Side-chain swaps in an antibody Fv modelled against a serine kinase

The target was a serine kinase, possibly a single domain of it, with this sequence: MDRAELRLHLERLDAAVPALRASSPDRRHFWQAFANMAAAIESKAMTSEDAQFVGRRAEEILSWHGLESTDQSI

The starting design was an antibody Fv: VH: QVQLVESGGGVVQPGRSLRLSCAASGFTLSDYRVHWVRQAPGKGLEWVAVIERNGGSTSYIESVKGRFTISRDNSKNTLYLQMNSLRVEDTAVYYCALKFGVTSVLKDNWGQGTLVTVSS VL: DVVMTQSPLSLAVTLGQPASISCRSTQSLLGRDGFNSLNWFQQRPGQSPRRLIYKASIRDSGVPDRFSGSESGTDFTLKISRVEAEDVGLYYCMQSLKNPLTFGQGTKVEIK

Computed backbone of the complex, before any changes:
């Protein structure tokens, strides 16, 4: 999957966030479902650079919806 | 493909200086928050310092403030730890480490470590 | 500073049996995101650390489901449902909410 295709999948993920929040029984279920969807997109990247792009965009999507992670884990 | 490699460790006397390097390959280091973590021989992990992405604010543990400086050179894709006024208590394996993202399937990357021995 | 206290510091387990490691924080680890900022790391002999669990109970990608994390207030637990030979090593909890980031003392897991 090239970067243009990855962007389309990420746009779908972004658009799905409100519905995913509404259908999730709690924040752990939401987080796990979002993380699984983002990981599925990332796994289709052909290069490590594109996989990194997916990961960063997934974080941006969470931030755009006010759901950003606030910890400094390593 | 993604890799962090620490270097610059060695044996030095107290009061001397060393500069550690963490060379990154397969990704752009400045896009990420990057940490130094150390482990004294036979001891546990201790966080040392962080440099933030985007503007590069820094933070340190109290015992190294004023002595250690974390920095990076974007043109070399390399993180540095300048260690001045070294003490015996600074003896440890030093790792650089980062997280690619909270949801990333890319394995979180810690380097292999570089040993610093501060001894008379 | 937030102090993280692990117990036990050493644990010998029969292959295939469960293991449990506790971690206690002196302060709340609850972030603005509504998750506890508590992580579990594994360090196999001769290797660099690897994160297993983040947000107290979420497994990292590729981590076997025999690893699980739980939380109650400021008390946290890592469980291995059936210990395998590859699980030998050091285990650390770490809080990632407040600078300085702080680790527990570590727990050495061995097969007896």
């Amino acid at each position: 999957m090239d970067r243009a295709e990855l962007r389309l999948h990420l746009e779908r993920l972004d658009a799905a966030v409100p519905a995913l929040r509404a259908s999730s029984p709690d924040r752990r279920h939401f987080w796990q479902a979002f993380a699984n969807m983002a990981a599925a997109i990332e796994s289709k990247a052909m290069t490590s650079e594109d996989a990194q792009f997916v990961g960063r965009r997934a974080e941006e999507i969470l931030s755009w919806h006010g759901l950003e992670s606030t910890d400094q884990s390593i | 493909q993604v890799q962090l490699v620490e270097s610059g460790g060695g044996v030095v006397q107290p009061g001397r200086s060393l500069r550690l390097s963490c060379a990154a390959s397969g990704f752009t280091l400045s896009d990420y928050r990057v940490h130094w973590v150390r482990q004294a021989p036979g001891k546990g992990l201790e966080w040392v310092a962080v440099i933030e992405r985007n503007g590069g604010s820094t933070s340190y543990i109290e015992s190294v403030k004023g002595r250690f400086t974390i920095s990076r050179d974007n043109s070399k894709n390399t993180l540095y730890l300048q260690m001045n006024s070294l003490r015996v208590e600074d003896t440890a394996v030093y790792y650089c480490a980062l997280k690619f993202g909270v949801t990333s399937v890319l394995k979180d990357n810690w380097g292999q470590g570089t040993l610093v021995t501060v001894s008379s | 500073d937030v102090v993280m206290t692990q117990s036990p510091l050493s644990l010998a387990v029969t292959l295939g049996q469960p293991a449990s490691i506790s971690c206690r924080s002196t302060q709340s680890l609850l972030g603005r995101d509504g998750f506890n900022s508590l992580n579990w790391f594994q360090q196999r002999p001769g290797q660099s650390p690897r994160r297993l669990i983040y947000k107290a109970s979420i497994r990292d990608s590729g981590v076997p489901d025999r690893f699980s994390g739980s939380e109650s207030g400021t008390d946290f637990t890592l469980k291995i449902s059936r210990v395998e030979a590859e699980d030998v090593g050091l285990y650390y909890c770490m809080q990632s909410l407040k600078n300085p980031l702080t680790f527990g003392q570590g727990t050495k897991v061995e097969i007896k």

The site comprised a helical surface, including R27, R28, W31, E42 and E59, and the loop from E68 to I74. Binder residues are marked HC (heavy chain) or LC (light chain), and unmarked residues are the target's. Numbering is sequential along each chain and follows no antibody scheme. All structures were predicted, and every effect was computed from the modelled interface, not measured.

The first mutant was LC K55N, in CDR-L2. The lysine lay against W31 and hydrogen-bonded to S69 and, through its backbone, to R28. The predicted verdict was detrimental. Asparagine only grazed D71, probably being too short to span these partners, and the starting Fv remained the working design.

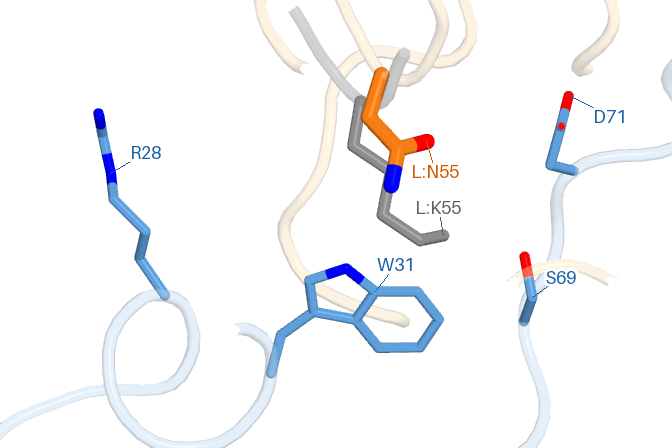
LC K55N with target R28, W31, S69 and D71; the old side chain is gray, the new one orange and the target's residues blue. Each close-up shows one of several predicted models, with close polar atoms joined by dashes; a bond that most other predictions lack is treated as absent in the text.

In HC T103W + LC N39T, the original threonine rested on F34 and A35, and the asparagine hydrogen-bonded to S73. The pair was a predicted loss for binding. Tryptophan reached further, to A38, A39, G55 and A58, and LC T39 kept the S73 bond, but LC R51 lost its own. Wider coverage was not enough, though neither swap could be blamed alone.

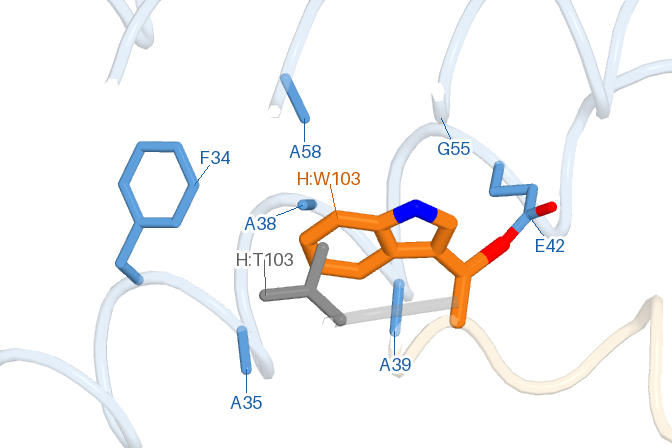
HC T103W with target F34, A35, A38, A39, G55 and A58, the old binder laid onto the new pose.

HC G101P replaced a CDR-H3 glycine that brushed E59. Carrying it, the binder was predicted to be weaker than the working design. Proline met G55 and E59, while neighbouring HC F100 left Q52. The rigid ring may have restricted a loop that needed glycine's freedom.

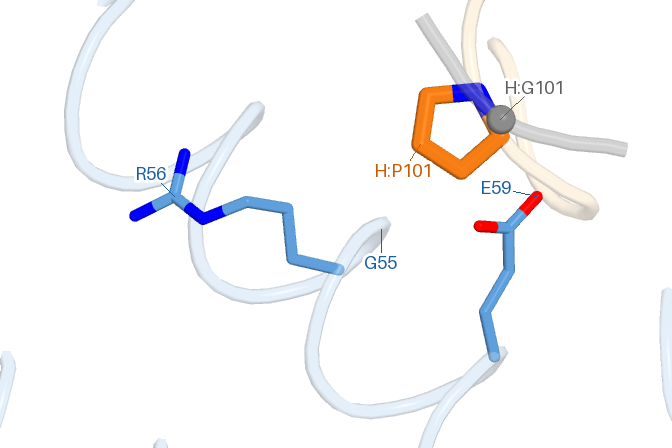
HC G101P with target G55, R56 and E59.

HC F27H + LC G31Q altered residues in marginal contact with Q52 and T70, respectively. This mutant was expected to bind more weakly. Histidine settled against Q52, and glutamine hydrogen-bonded to S69, T70 and D71. However, HC G26 lost its bond to Q52 and LC R32 left T70, so the new contacts may have come at their neighbours' expense.

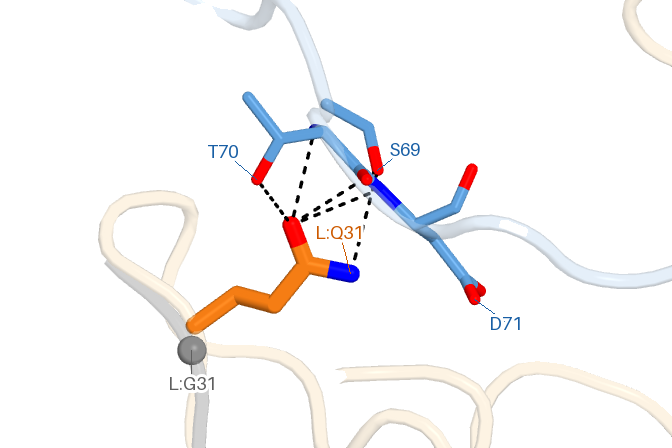
LC G31Q with target S69, T70 and D71.

LC D33N removed the charge from a CDR-L1 aspartate that lay against S69 and T70 and bonded to the T70 backbone. The model judged it detrimental. Asparagine bonded to S69 instead, and LC K55 lost its bonds to R28 and S69. A carboxylate, with two accepting oxygens, was probably better at holding the target loop.

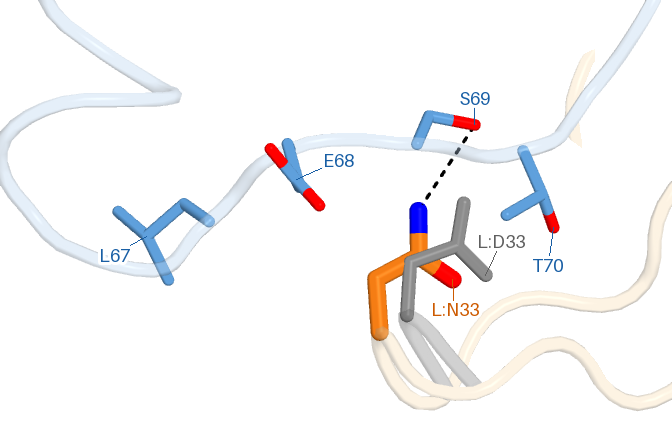
LC D33N with target L67, E68, S69 and T70.

LC A56L enlarged a residue at the margin of R28. The swap was a computed loss for binding. Leucine made no closer contact, and the salt bridge from LC E71 to R28 disappeared. Although LC K55 gained one with D71, the extra bulk may have disturbed the arrangement around R28.

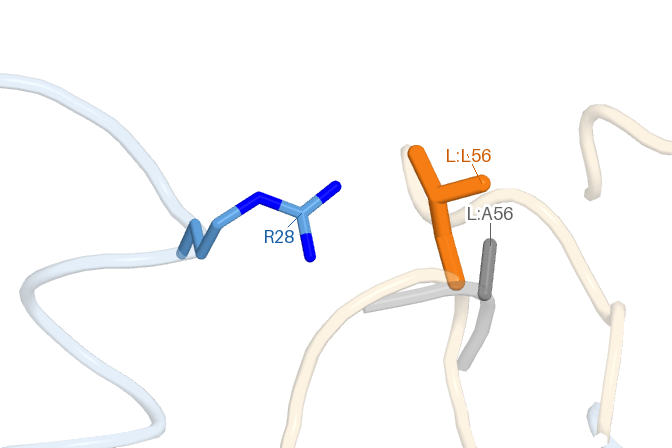
LC A56L with target R28.

LC D33N + LC Y54W combined the aspartate swap with a change to a framework tyrosine that both stacked against and hydrogen-bonded to W31. With both, the binder was predicted to be weaker. The new residues still touched S69 and W31, respectively, but neither made a hydrogen bond, which could explain the decline.

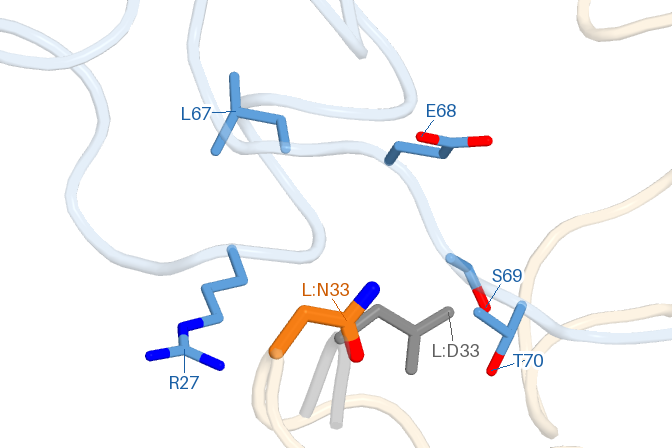
LC D33N with target R27, L67, E68, S69 and T70.

LC G31Y put an aromatic ring at the glycine bordering T70. Much weaker binding was predicted. The model could not place this binder reliably, so no new contacts could be read. Together with the glutamine mutant, this suggested that the position favored glycine's small size or flexibility.

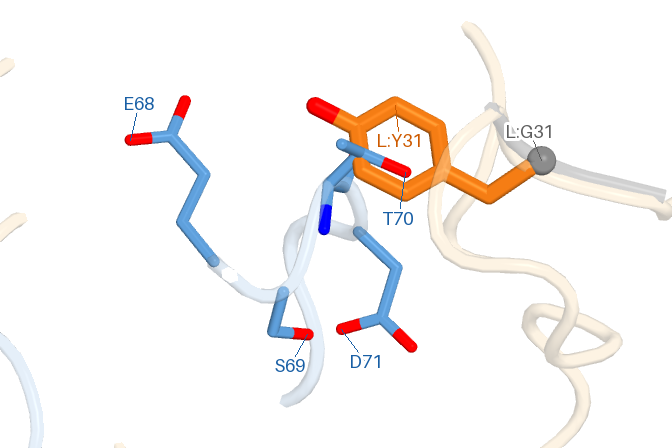
LC G31Y with target E68, S69, T70 and D71, the variant laid onto the earlier design's pose.

HC S104M replaced a CDR-H3 serine that hydrogen-bonded to E42. The computed verdict was detrimental. Methionine only skimmed E42 and A51, and it lacked the hydroxyl that presumably suited the acidic partner.

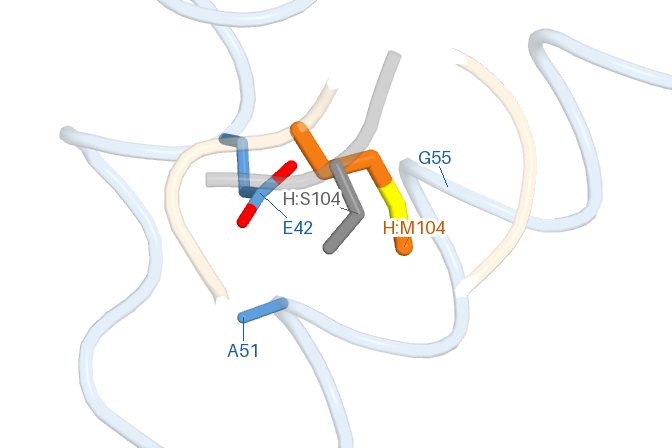
HC S104M with target E42, A51 and G55.

LC L101H changed a CDR-L3 leucine resting on Q72. It was a predicted gain for binding and entered the working design. Histidine hydrogen-bonded to the Q72 backbone, and LC D33 added bonds to T70, although LC N99 lost its bond to Q72. A polar ring probably matched the exposed backbone better than a hydrocarbon did.

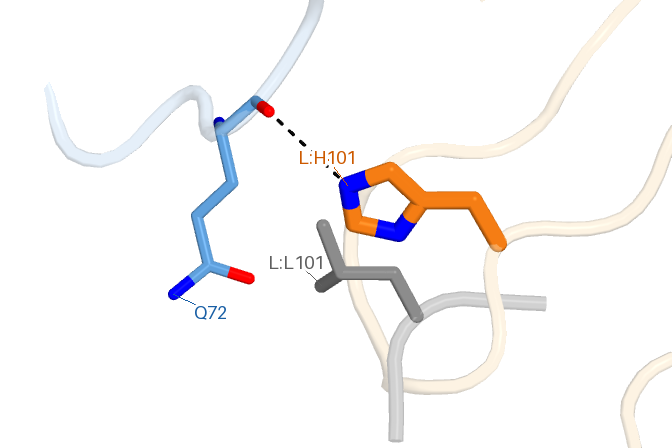
LC L101H with target Q72.

In HC K99T + LC D60N, the original lysine lay against I74, while the aspartate had no stable target contact. Carrying the pair, the binder was predicted to be far weaker than the working design. Threonine scarcely reached S73 and I74, and asparagine stayed clear of the target. CDR-H3 lost its backbone bond to E59 and its contacts with A35 and A39, but this mutant could not show which swap was responsible.

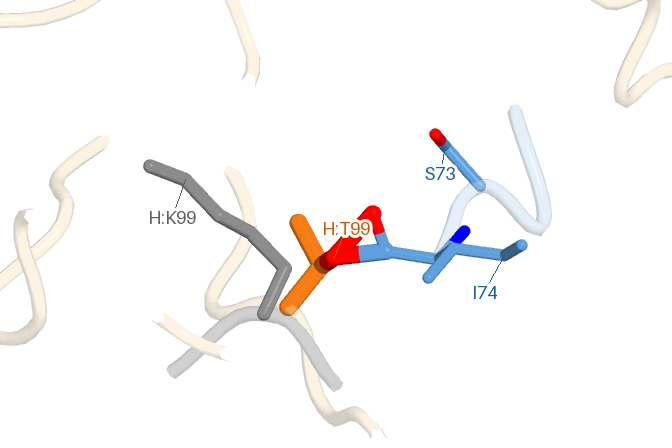
HC K99T with target S73 and I74.

HC R33K + HC V102Y changed an arginine lying on Q72 and a valine that touched W31 and bonded through its backbone to E59. Weaker binding was expected of this mutant. Tyrosine kept both contacts and added bonds to D71 and S73, while lysine largely withdrew from Q72. That withdrawal or crowding by the ring may have outweighed the additions.

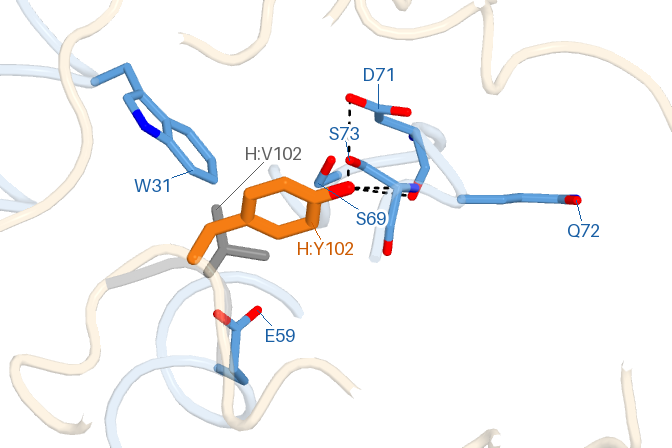
HC V102Y with target W31, E59, S69, D71, Q72 and S73.

LC Y54W was then tested alone, replacing the tyrosine that stacked on and bonded to W31. The model rated it strongly detrimental. As before, tryptophan kept the packing without the hydrogen bond, suggesting that the hydroxyl mattered more than a larger ring.

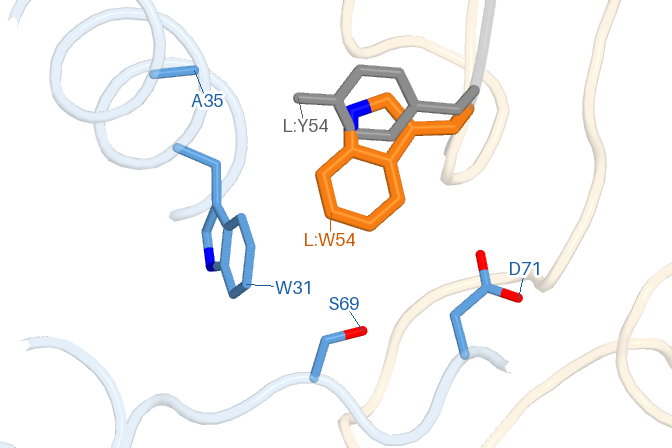
LC Y54W with target W31, A35, S69 and D71.

LC L97Q replaced a CDR-L3 leucine in slight contact with Q72. The swap was a computed gain for binding and joined LC L101H in the working design. Glutamine made no lasting target contact, so the interface did not explain the result. A polar residue may simply have suited a position with little to bury.

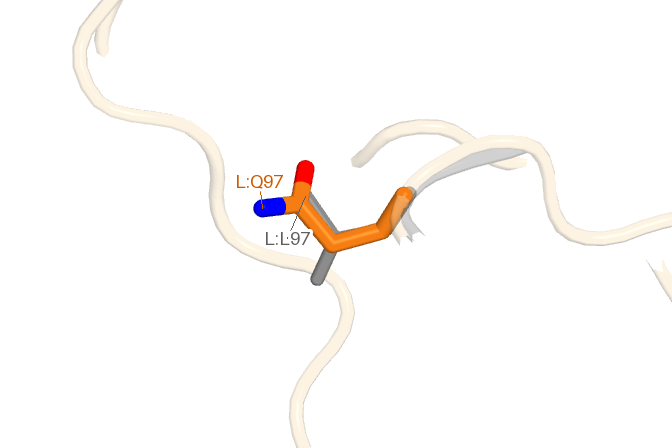
LC L97Q, with no target residue close enough to be drawn.

HC T28L + LC D33S changed a threonine at the fringe of Q52 and the aspartate, which by now bonded to R27 and T70. With these swaps, the binder was predicted to be far weaker. No dependable model of the complex emerged. Loss of the carboxylate was a plausible cause, consistent with LC D33N, but the leucine's part was unknown.

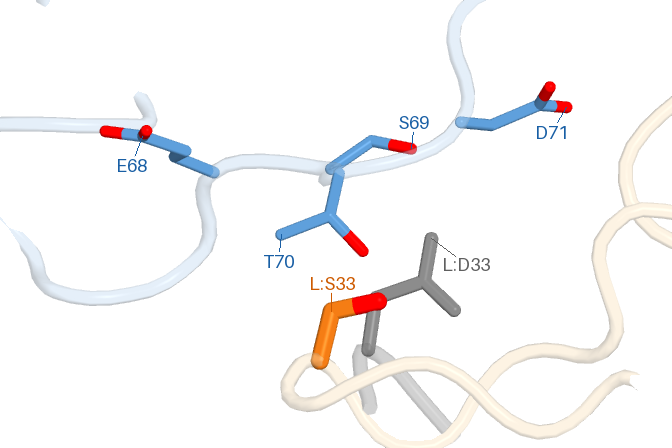
LC D33S with target E68, S69, T70 and D71.

LC D60N was tested alone, at the CDR-L2 aspartate with no stable target contact. Much weaker binding was predicted. Asparagine also stayed away from the target, and the contacts offered no explanation. This swap could therefore have accounted for the earlier decline with HC K99T.

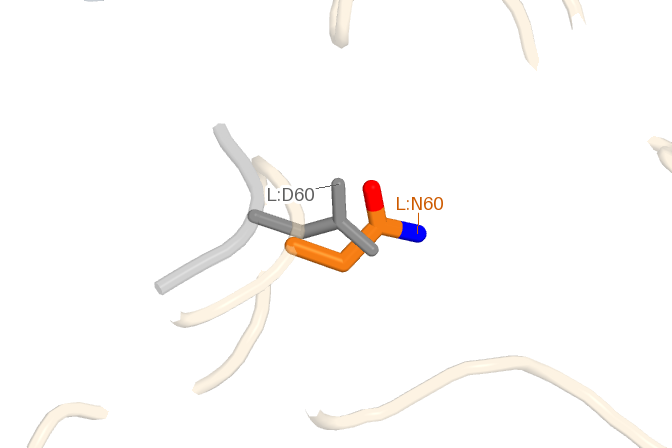
LC D60N, with no target residue close enough to be drawn.

In LC G34N + LC K98Q, the original glycine bonded through its backbone to R27, and the lysine had no lasting target contact. The predicted verdict was beneficial, and both swaps were kept. Asparagine lay against R27 in place of the backbone bond, glutamine stayed off the target, and HC V102 gained packing on E59. Either the new R27 contact or the removal of a positive charge may have helped.

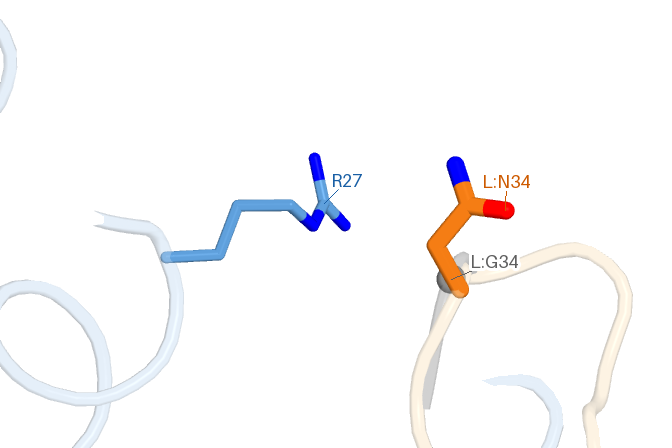
LC G34N with target R27.

The best design carried LC G34N + LC L97Q + LC K98Q + LC L101H and was predicted to bind far better than the starting Fv, with a confidently modelled interface. Its sequence was: VH: QVQLVESGGGVVQPGRSLRLSCAASGFTLSDYRVHWVRQAPGKGLEWVAVIERNGGSTSYIESVKGRFTISRDNSKNTLYLQMNSLRVEDTAVYYCALKFGVTSVLKDNWGQGTLVTVSS VL: DVVMTQSPLSLAVTLGQPASISCRSTQSLLGRDNFNSLNWFQQRPGQSPRRLIYKASIRDSGVPDRFSGSESGTDFTLKISRVEAEDVGLYYCMQSQQNPHTFGQGTKVEIK

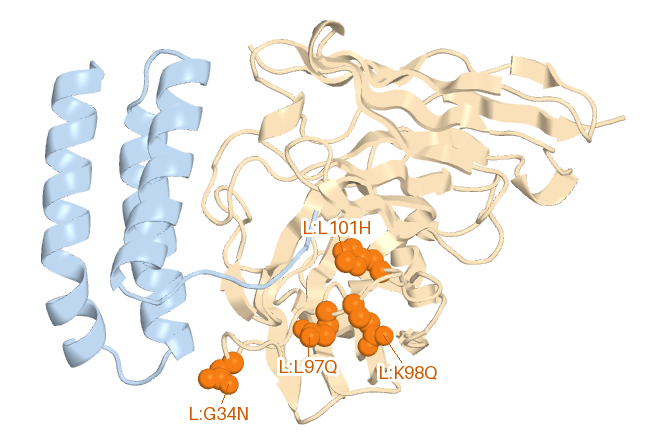
The final complex, with the target pale blue, the binder pale orange and side chains that differ from the start as orange spheres.

Overall, the predictions favored a light chain that held the target loop with polar groups: an aspartate at LC 33 for T70, a histidine at LC 101 for the Q72 backbone, and LC N39 and LC R51 for S73. W31 was best served by a tyrosine at LC 54 and a long lysine at LC 55, while R28 paired with LC E71. On the heavy chain, they favored glycine at HC 101 and a hydroxyl at HC 104 for E42. HC V102, HC T103 and HC V105 covered the helical surface, and HC H35, HC K99, HC W110 and LC M94 surrounded I74. Glutamine was preferred to leucine at LC 97, and LC N34 and LC Q98 were favored as a pair. The predictions disfavored added bulk at LC 31 and LC 56, loss of the charge at LC 33 or LC 60, and larger CDR-H3 side chains, even in mutants that touched more of the target.